# Editing a nanobody against a tRNA-binding domain-containing protein

The target was a tRNA-binding domain-containing protein from Umezawaea, possibly a single domain of it.

Target sequence: MSTDVVVGLVVEVHIHPGGDFIRLAMVDIGSSMVQIVFGGPDLVCAGDFVPVAPPGTRLPGRKKMRRAKFRGQISHGMLGSAAEFGWQPDGPDEVALLNPSGLHPGSRLDGARWPDLQAEMRPGHLELRERWAARLRTPNKVRG

Starting nanobody, numbered sequentially along the chain: EVQLVESGGGLVQAGGSLRLSCVASGITISDKLLAWYRQPPGNERDWVATIFKSKTIYADSVKGRFTVSRDNAKNTLYLQMNSLEPEDTATYYCWDRPSNIWGQGTLVTVSS

The two are predicted to dock like this:
């Protein structure tokens, strides 16, 4: 049982079978590879280092993290924003990206280090942002 | 007992190539989560590449130049390094992620 936010390395990202706006990340959290369900608009790609709140983690203003099921898929924790982890309360509500230098999957993350740990977007994130922007401009194509 | 032994390091000129090997014993490496890391002199260990089943992913600094593969029959993980640059100089380690076991490392020196 983990009570800490840890470093994760995103190995794969897949479309959730139950919908276009839900995706699955296969995330290396050191001791294991876990599946985490996350929102489609978040800019998360394979190769990203991300903070992970595994089951058992306590977040500010929240109950202890538990395994959850979303449309038939189990999520073993959460990908979160710096705001959700209490590291930057006024920060943007988007999954935090970590600079990989010196980080190892499974390492505990200290929120005091957050400003120095933040990564810049990579070309893959910019492509993903453009794809989401285009999708939102195309009326109701997914809903038929 | 799990052991990982790296080899294949050495001195190479910039632009050259090397293939590193990581021979595992005490575990079967097929379908396992394995990684390569490197530690430049005087610096922390940095992630290089990860392999999980058939999926491989790479740090941006090595993408397109390095290739991870495994040979299940030899229980060996490989790192093919091409177009080497002086910045690739480091001790290279393989890492068995579930057991948190590291190898002893193999030194790669890239001269200009």
């Amino acid at each position: 049982m983990s009570t800490d936010v840890v470093v994760g390395l995103v190995v794969e990202v897949h479309i959730h079978p139950g919908g276009d706006f839900i995706r699955l990340a296969m995330v290396d959290i050191g001791s294991s590879m876990v599946q985490i369900v996350f929102g489609g608009p978040d800019l998360v790609c394979a190769g990203d280092f991300v903070p992970v709140a595994p089951p058992g983690t306590r977040l500010p203003g929240r109950k202890k993290m538990r395994r959850a099921k979303f449309r038939g898929q189990i999520s073993h924790g959460m990908l979160g924003s710096a705001a959700e982890f209490g590291w930057q309360p006024d920060g943007p509500d988007e999954v935090a990206l970590l600079n990989p230098s010196g980080l190892h999957p499974g390492s505990r993350l200290d929120g005091a280090r957050w400003p120095d740990l933040q990564a810049e977007m990579r070309p893959g994130h910019l492509e993903l942002r453009e794809r989401w922007a285009a999708r939102l401009r195309t009326p109701n194509k997914v809903r038929g | 007992e799990v052991q990982l032994v790296e080899s294949g390091g050495g001195l190479v000129q910039a632009g050259g190539s090397l293939r590193l090997s990581c021979v595992a014993s005490g575990i079967t490496i097929s379908d396992k989560l394995l990684a390569w890391y490197r530690q430049p002199p005087g610096n922390e260990r940095d992630w290089v590449a990860t392999i999980f089943k058939s999926k491989t992913i790479y740090a941006d600094s090595v993408k397109g130049r390095f290739t991870v593969s495994r040979d299940n029959a030899k229980n060996t993980l490989y790192l093919q390094m091409n177009s080497l640059e002086p910045e690739d100089t480091a001790t290279y380690y393989c890492w068995d992620r579930p057991s948190n076991i590291w190898g002893q490392g193999t030194l790669v020196t890239v001269s200009s």

All structures and outcomes here reflect a computational prediction of the interface, and none was measured in a laboratory.

## Design 1: I57V/P98A

The predicted effect of I57V/P98A was positive. In CDR2, I57 had packed against target L9 and V11, whereas the shorter valine lay against V11 and A46. In CDR3, P98 had grazed target G30 and S31, and alanine made no consistent contact.

Binder W47 also gained contact with target G47, while binder R97 left target P105, packed against S32 and hydrogen-bonded to the S31 backbone. Neither edit could be credited alone, and both entered the working design.

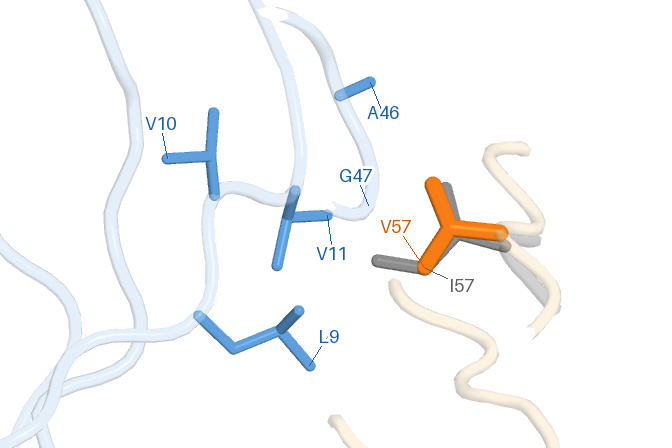
The I57V edit, with the old side chain in gray, the new one in orange, and target L9, V10, V11, A46 and G47 in blue. Each close-up shows one of several predicted models, with close polar atoms joined by dashes; some don't hold up in repeat predictions, and the text doesn't count them.

## Design 2: F52Y

With F52Y, predicted binding was stronger than for the working design. This CDR2 ring packed against target V11 and M33 both before and after the edit. Tyrosine preserved an aromatic face suited to those nonpolar side chains, but the unchanged contacts did not explain why its hydroxyl helped. The edit was carried forward.

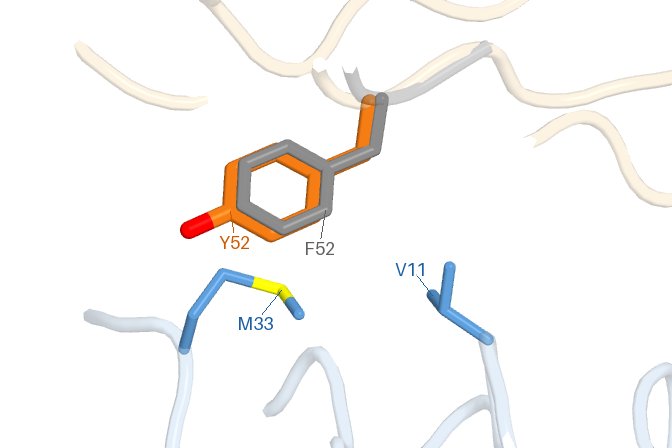
The F52Y edit beside target V11 and M33.

## Design 3: V57R

V57R was far inferior by the score and was dropped. Valine had rested against target V11 and A46, and with arginine the nanobody could not be placed reliably. A long, charged side chain was probably a poor match for this small hydrophobic patch.

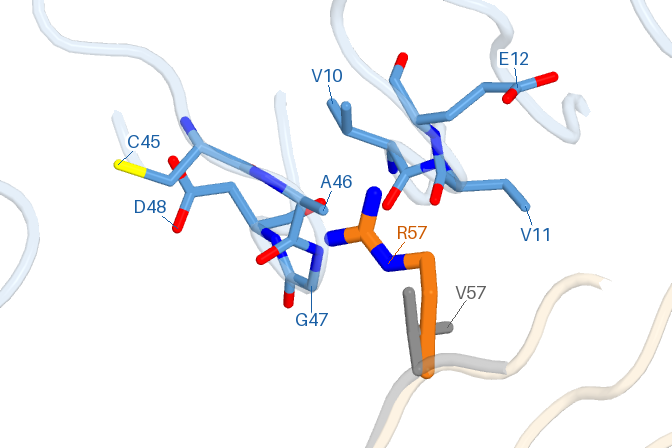
V57R laid onto the working design's pose, near target V11, E12, A46 and D48.

## Design 4: T50Y/V57S

The CDR2 pair T50Y/V57S had a large negative predicted effect. Binder T50 had only brushed target L9, while binder V57 covered target V11 and A46. The variant had no dependable binding pose. Tyrosine may have crowded the interface, or serine may have supplied too little nonpolar surface. Neither edit was kept.

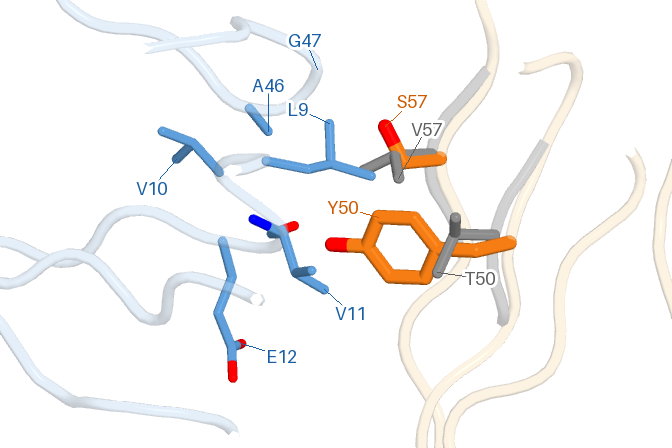
T50Y/V57S superimposed on the working design's pose, with target L9, V11 and A46.

## Design 5: T50Y/R97K

The T50Y/R97K variant was expected to be a much weaker binder. In the working design, T50 lay at the edge of target L9, and R97 packed against target D28, G30 and S32 while hydrogen-bonding to the G30 and S31 backbones. The edited nanobody's placement was uncertain. Lysine retains arginine's charge but has a different hydrogen-bonding geometry, so either that change or the bulky tyrosine could have been responsible.

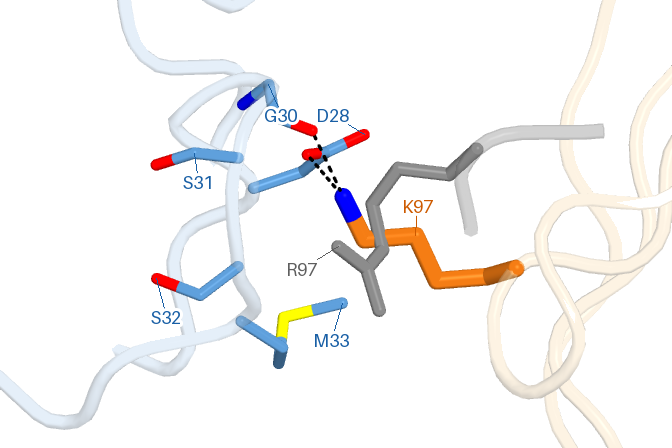
The R97K edit with target D28, G30, S31, S32 and M33.

## Design 6: K55L/R97K

Predicted binding was also much weaker with K55L/R97K, and no convincing complex emerged. K55 in CDR2 had packed against target E12 and formed a salt bridge with it, a charge pairing that leucine cannot make. That loss was a plausible cause, but it could not be separated from any disturbance of R97's contacts around target G30.

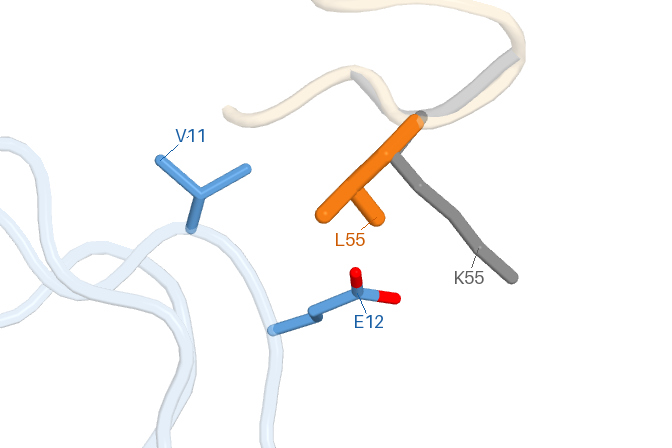
K55L placed on the working design's pose, next to target V11 and E12.

## Design 7: Y52T

Y52T had a strongly negative predicted effect. The tyrosine ring had covered target V11 and M33, and its replacement left the binding orientation unresolved. Threonine was probably too short and polar to provide similar hydrophobic packing, and the working design retained Y52.

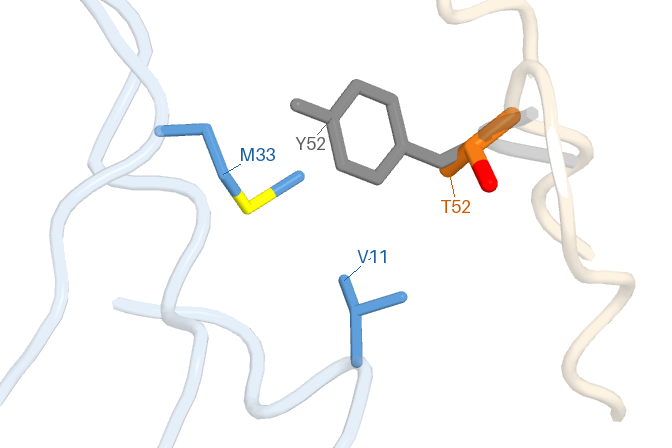
The Y52T edit alongside target V11 and M33.

## Design 8: V57A

By the score, V57A was far inferior to the working design. The edit removed two methyl groups from the side chain facing target V11 and A46, and no trustworthy pose remained. Since alanine adds neither charge nor bulk, the result suggested that this patch needed a side chain large enough to fill it.

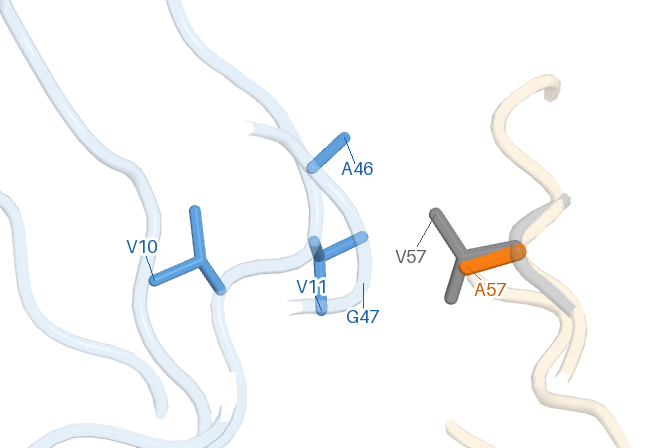
V57A overlaid on the working design's pose, among target V10, V11, A46 and G47.

## Design 9: L33M

L33M made predicted binding much weaker. Binder L33, in CDR1, had packed against target D28 and M33, whereas the variant could not be positioned with confidence. Both side chains are hydrophobic, so leucine's branched, less flexible shape may have mattered, although the contacts did not account for so large a loss.

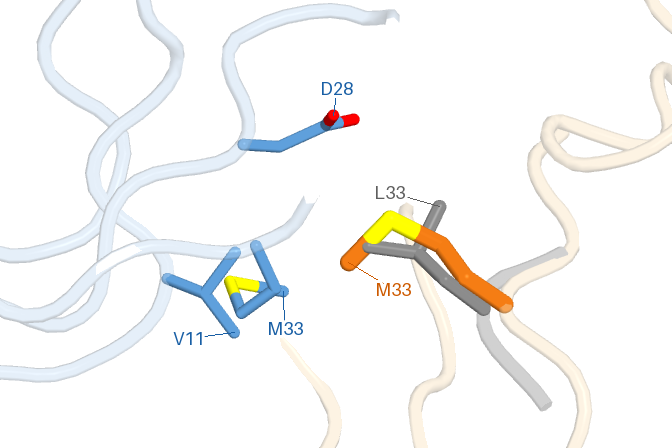
The binder's L33M edit facing target V11, D28 and M33.

## Design 10: V57D/W95Q

A much weaker binder was expected from V57D/W95Q. Binder V57 had contacted target V11 and A46, and W95 in CDR3 had packed against target H104. The variant lacked a well-defined pose. Aspartate put a charge where nonpolar packing had been, and glutamine removed a broad aromatic surface, so either could have contributed.

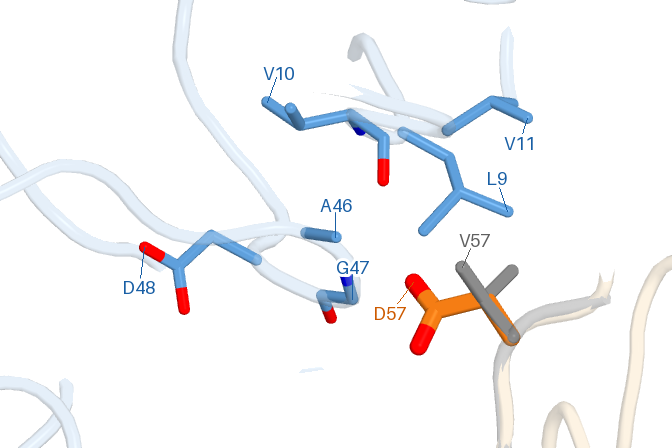
V57D laid onto the working design's pose, with target L9, V11, A46 and D48.

## Design 11: R97G/A98G

R97G/A98G was superior by the score. G97 only skimmed target G30 and S31, giving up the arginine's packing and hydrogen bonds, but G98 formed a backbone-to-backbone hydrogen bond with target G30 where alanine had made no lasting contact. Glycine's flexibility and lack of a side chain may have let CDR3 settle against this target loop.

Elsewhere, binder R45 gained a backbone-to-backbone hydrogen bond with target G102, and binder D46 and T50 packed against target S101 and L9, respectively. Binder Y52 lost contact with target V11. Both edits joined the working design, with their separate contributions unknown.

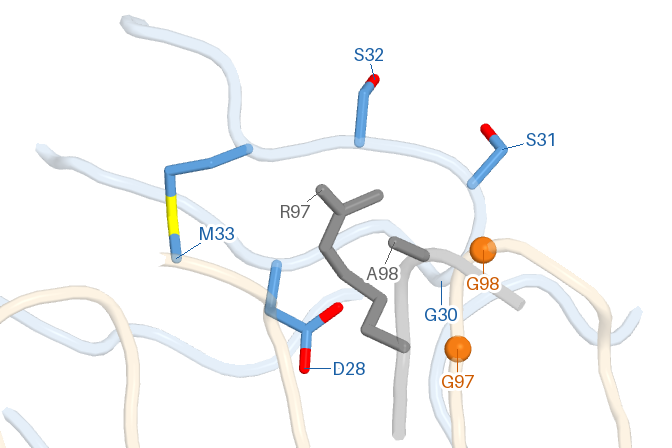
The R97G/A98G edits beside target D28, G30, S31, S32 and M33.

## Design 12: G98Q

For G98Q, the predicted effect was large and negative. The nanobody adopted a different pose: in place of the hydrogen bond to target G30, Q98 packed against target F21 and I22 and made a backbone hydrogen bond to target R71. The earlier arrangement may have had no room for glutamine, and G98 was retained.

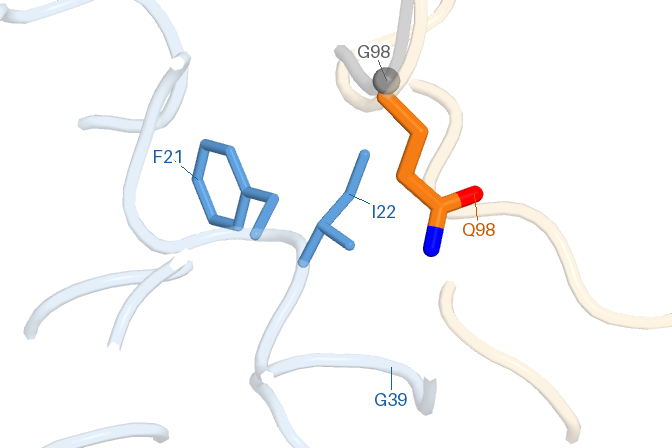
G98Q with the earlier binder laid onto the new pose, near target F21, I22 and G39.

## Design 13: Y52Q/G97N

Y52Q/G97N gave much weaker predicted binding. Binder Y52 had rested on target M33, and binder G97 had lightly touched target G30 and S31. No reliable arrangement was found for the variant. Glutamine may have been too polar for the methionine contact, or asparagine may have restricted the CDR3 backbone.

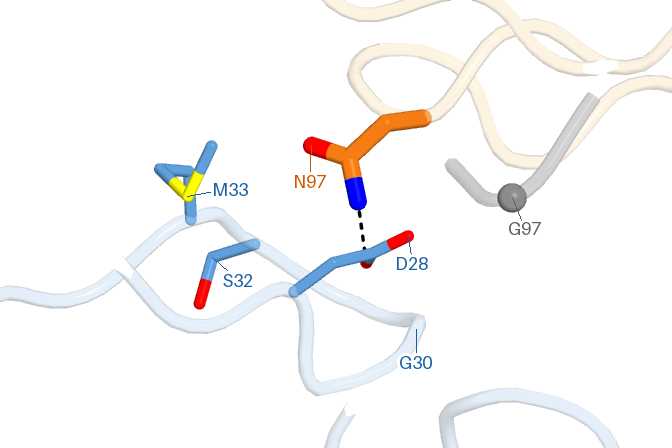
The G97N edit with target D28, G30, S32 and M33.

## Design 14: Y52R/V57Y

Y52R/V57Y proved far inferior by the score, and its mode of binding was unclear. Both positions had made nonpolar contacts, Y52 with target M33 and V57 with target V11 and A46. Charge at the first site and excess bulk at the second were both plausible causes.

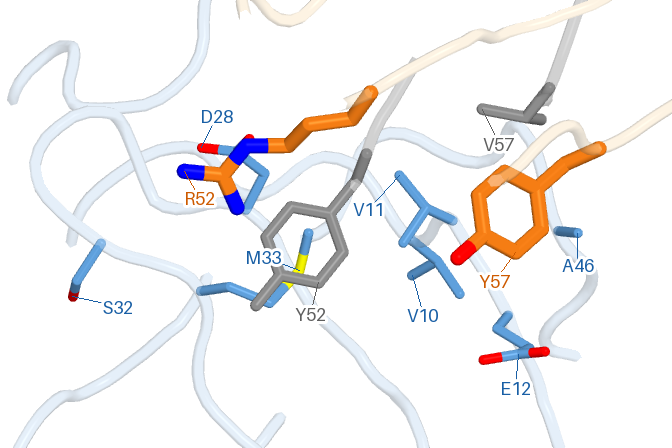
The Y52R/V57Y edits near target V11, E12, D28, M33 and A46.

## Design 15: L33H/Y52I

Predicted binding was essentially unchanged by L33H/Y52I. Where leucine had packed against target D28 and M33, histidine hydrogen-bonded to target D28 and the G30 backbone. Binder I52 kept tyrosine's contact with target M33 and also reached D28. The new hydrogen bonds and isoleucine's packing may have offset what was lost, but the pair offered no clear gain and was not adopted.

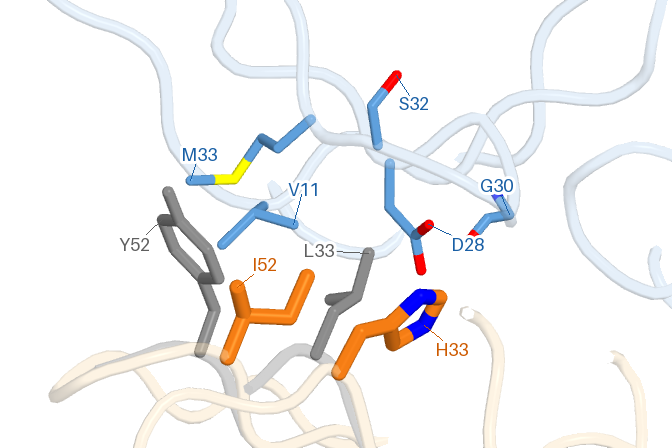
The L33H/Y52I edits facing target V11, D28, G30, S32 and M33.

## Design 16: L33F/G98S

With L33F/G98S, the nanobody was expected to bind far more weakly. Binder L33 had packed against target D28 and M33, and binder G98 had hydrogen-bonded to target G30, but the variant had no credible pose. Both edits added bulk near the same stretch of the target, so crowding by either was possible.

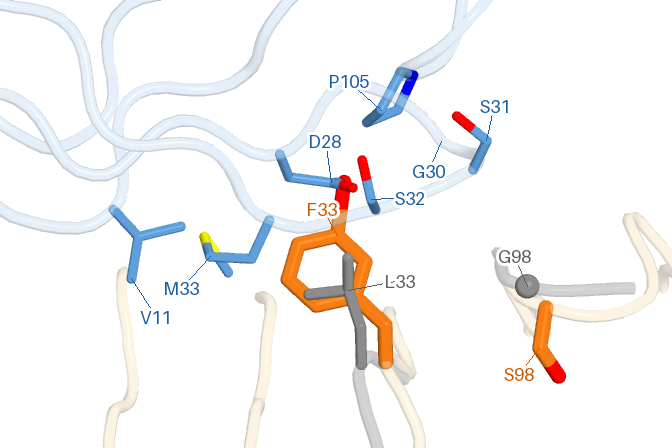
The L33F/G98S edits with target D28, G30, S31, M33 and P105.

## Design 17: W95N

The predicted effect of W95N was strongly negative. Tryptophan had packed against target H104 and P105, while asparagine made no persistent contact. Binder T50 also lost target L9, binder V57 lost target V11, and the hydrogen bond from binder G98 to target G30 disappeared. These wider losses suggested that the large ring helped seat the whole nanobody.

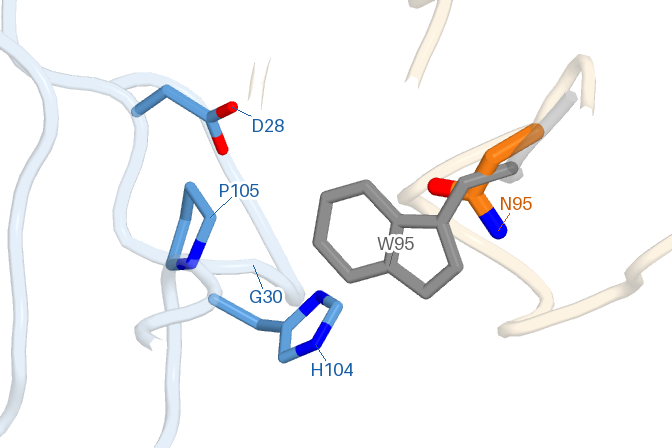
The W95N edit near target D28, G30, H104 and P105.

## Final design: F52Y/I57V/R97G/P98G

Design 11 was the best overall, with a confidently modelled interface and much stronger predicted binding than the starting nanobody.

Final sequence: EVQLVESGGGLVQAGGSLRLSCVASGITISDKLLAWYRQPPGNERDWVATIYKSKTVYADSVKGRFTVSRDNAKNTLYLQMNSLEPEDTATYYCWDGGSNIWGQGTLVTVSS

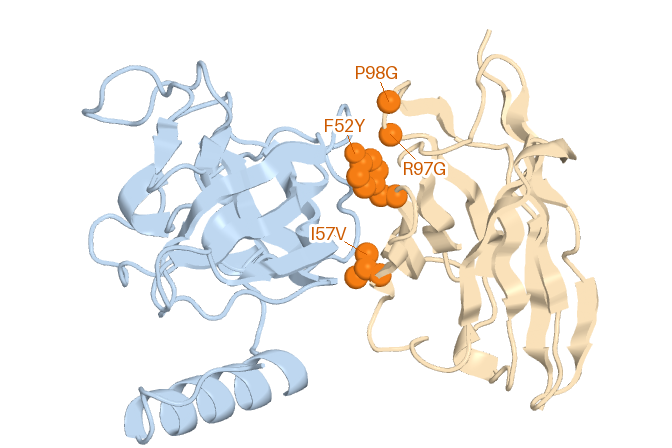
The final complex, with the target in pale blue, the binder in pale orange and the side chains that differ from the start as orange spheres.

## What the predictions favored

The predictions favored closely fitted nonpolar side chains against the target's strands. These were valine at binder position 57 against target V11 and A46, and leucine at 33 and tyrosine at 52 against target M33, with H33/I52 a comparable pair. In CDR3, they favored tryptophan at 95 against target H104 and P105, and glycines at 97 and 98 with a backbone hydrogen bond to target G30.

The framework also carried much of the modelled interface, although it was never edited. Binder W47 covered target L9, G47 and F49, binder Y37 and W102 met target H104, and binder residues 44 to 46 lay along target S101 and G102. Salt bridges joined binder K55 to target E12 and binder D60 to target R122.

The clearest edits to avoid were V57A, V57R, Y52T, L33M, W95N and G98Q, each of which greatly weakened predicted binding alone. Others, including T50Y, K55L and R97K, were disfavored only as parts of pairs, so their individual effects remained unresolved.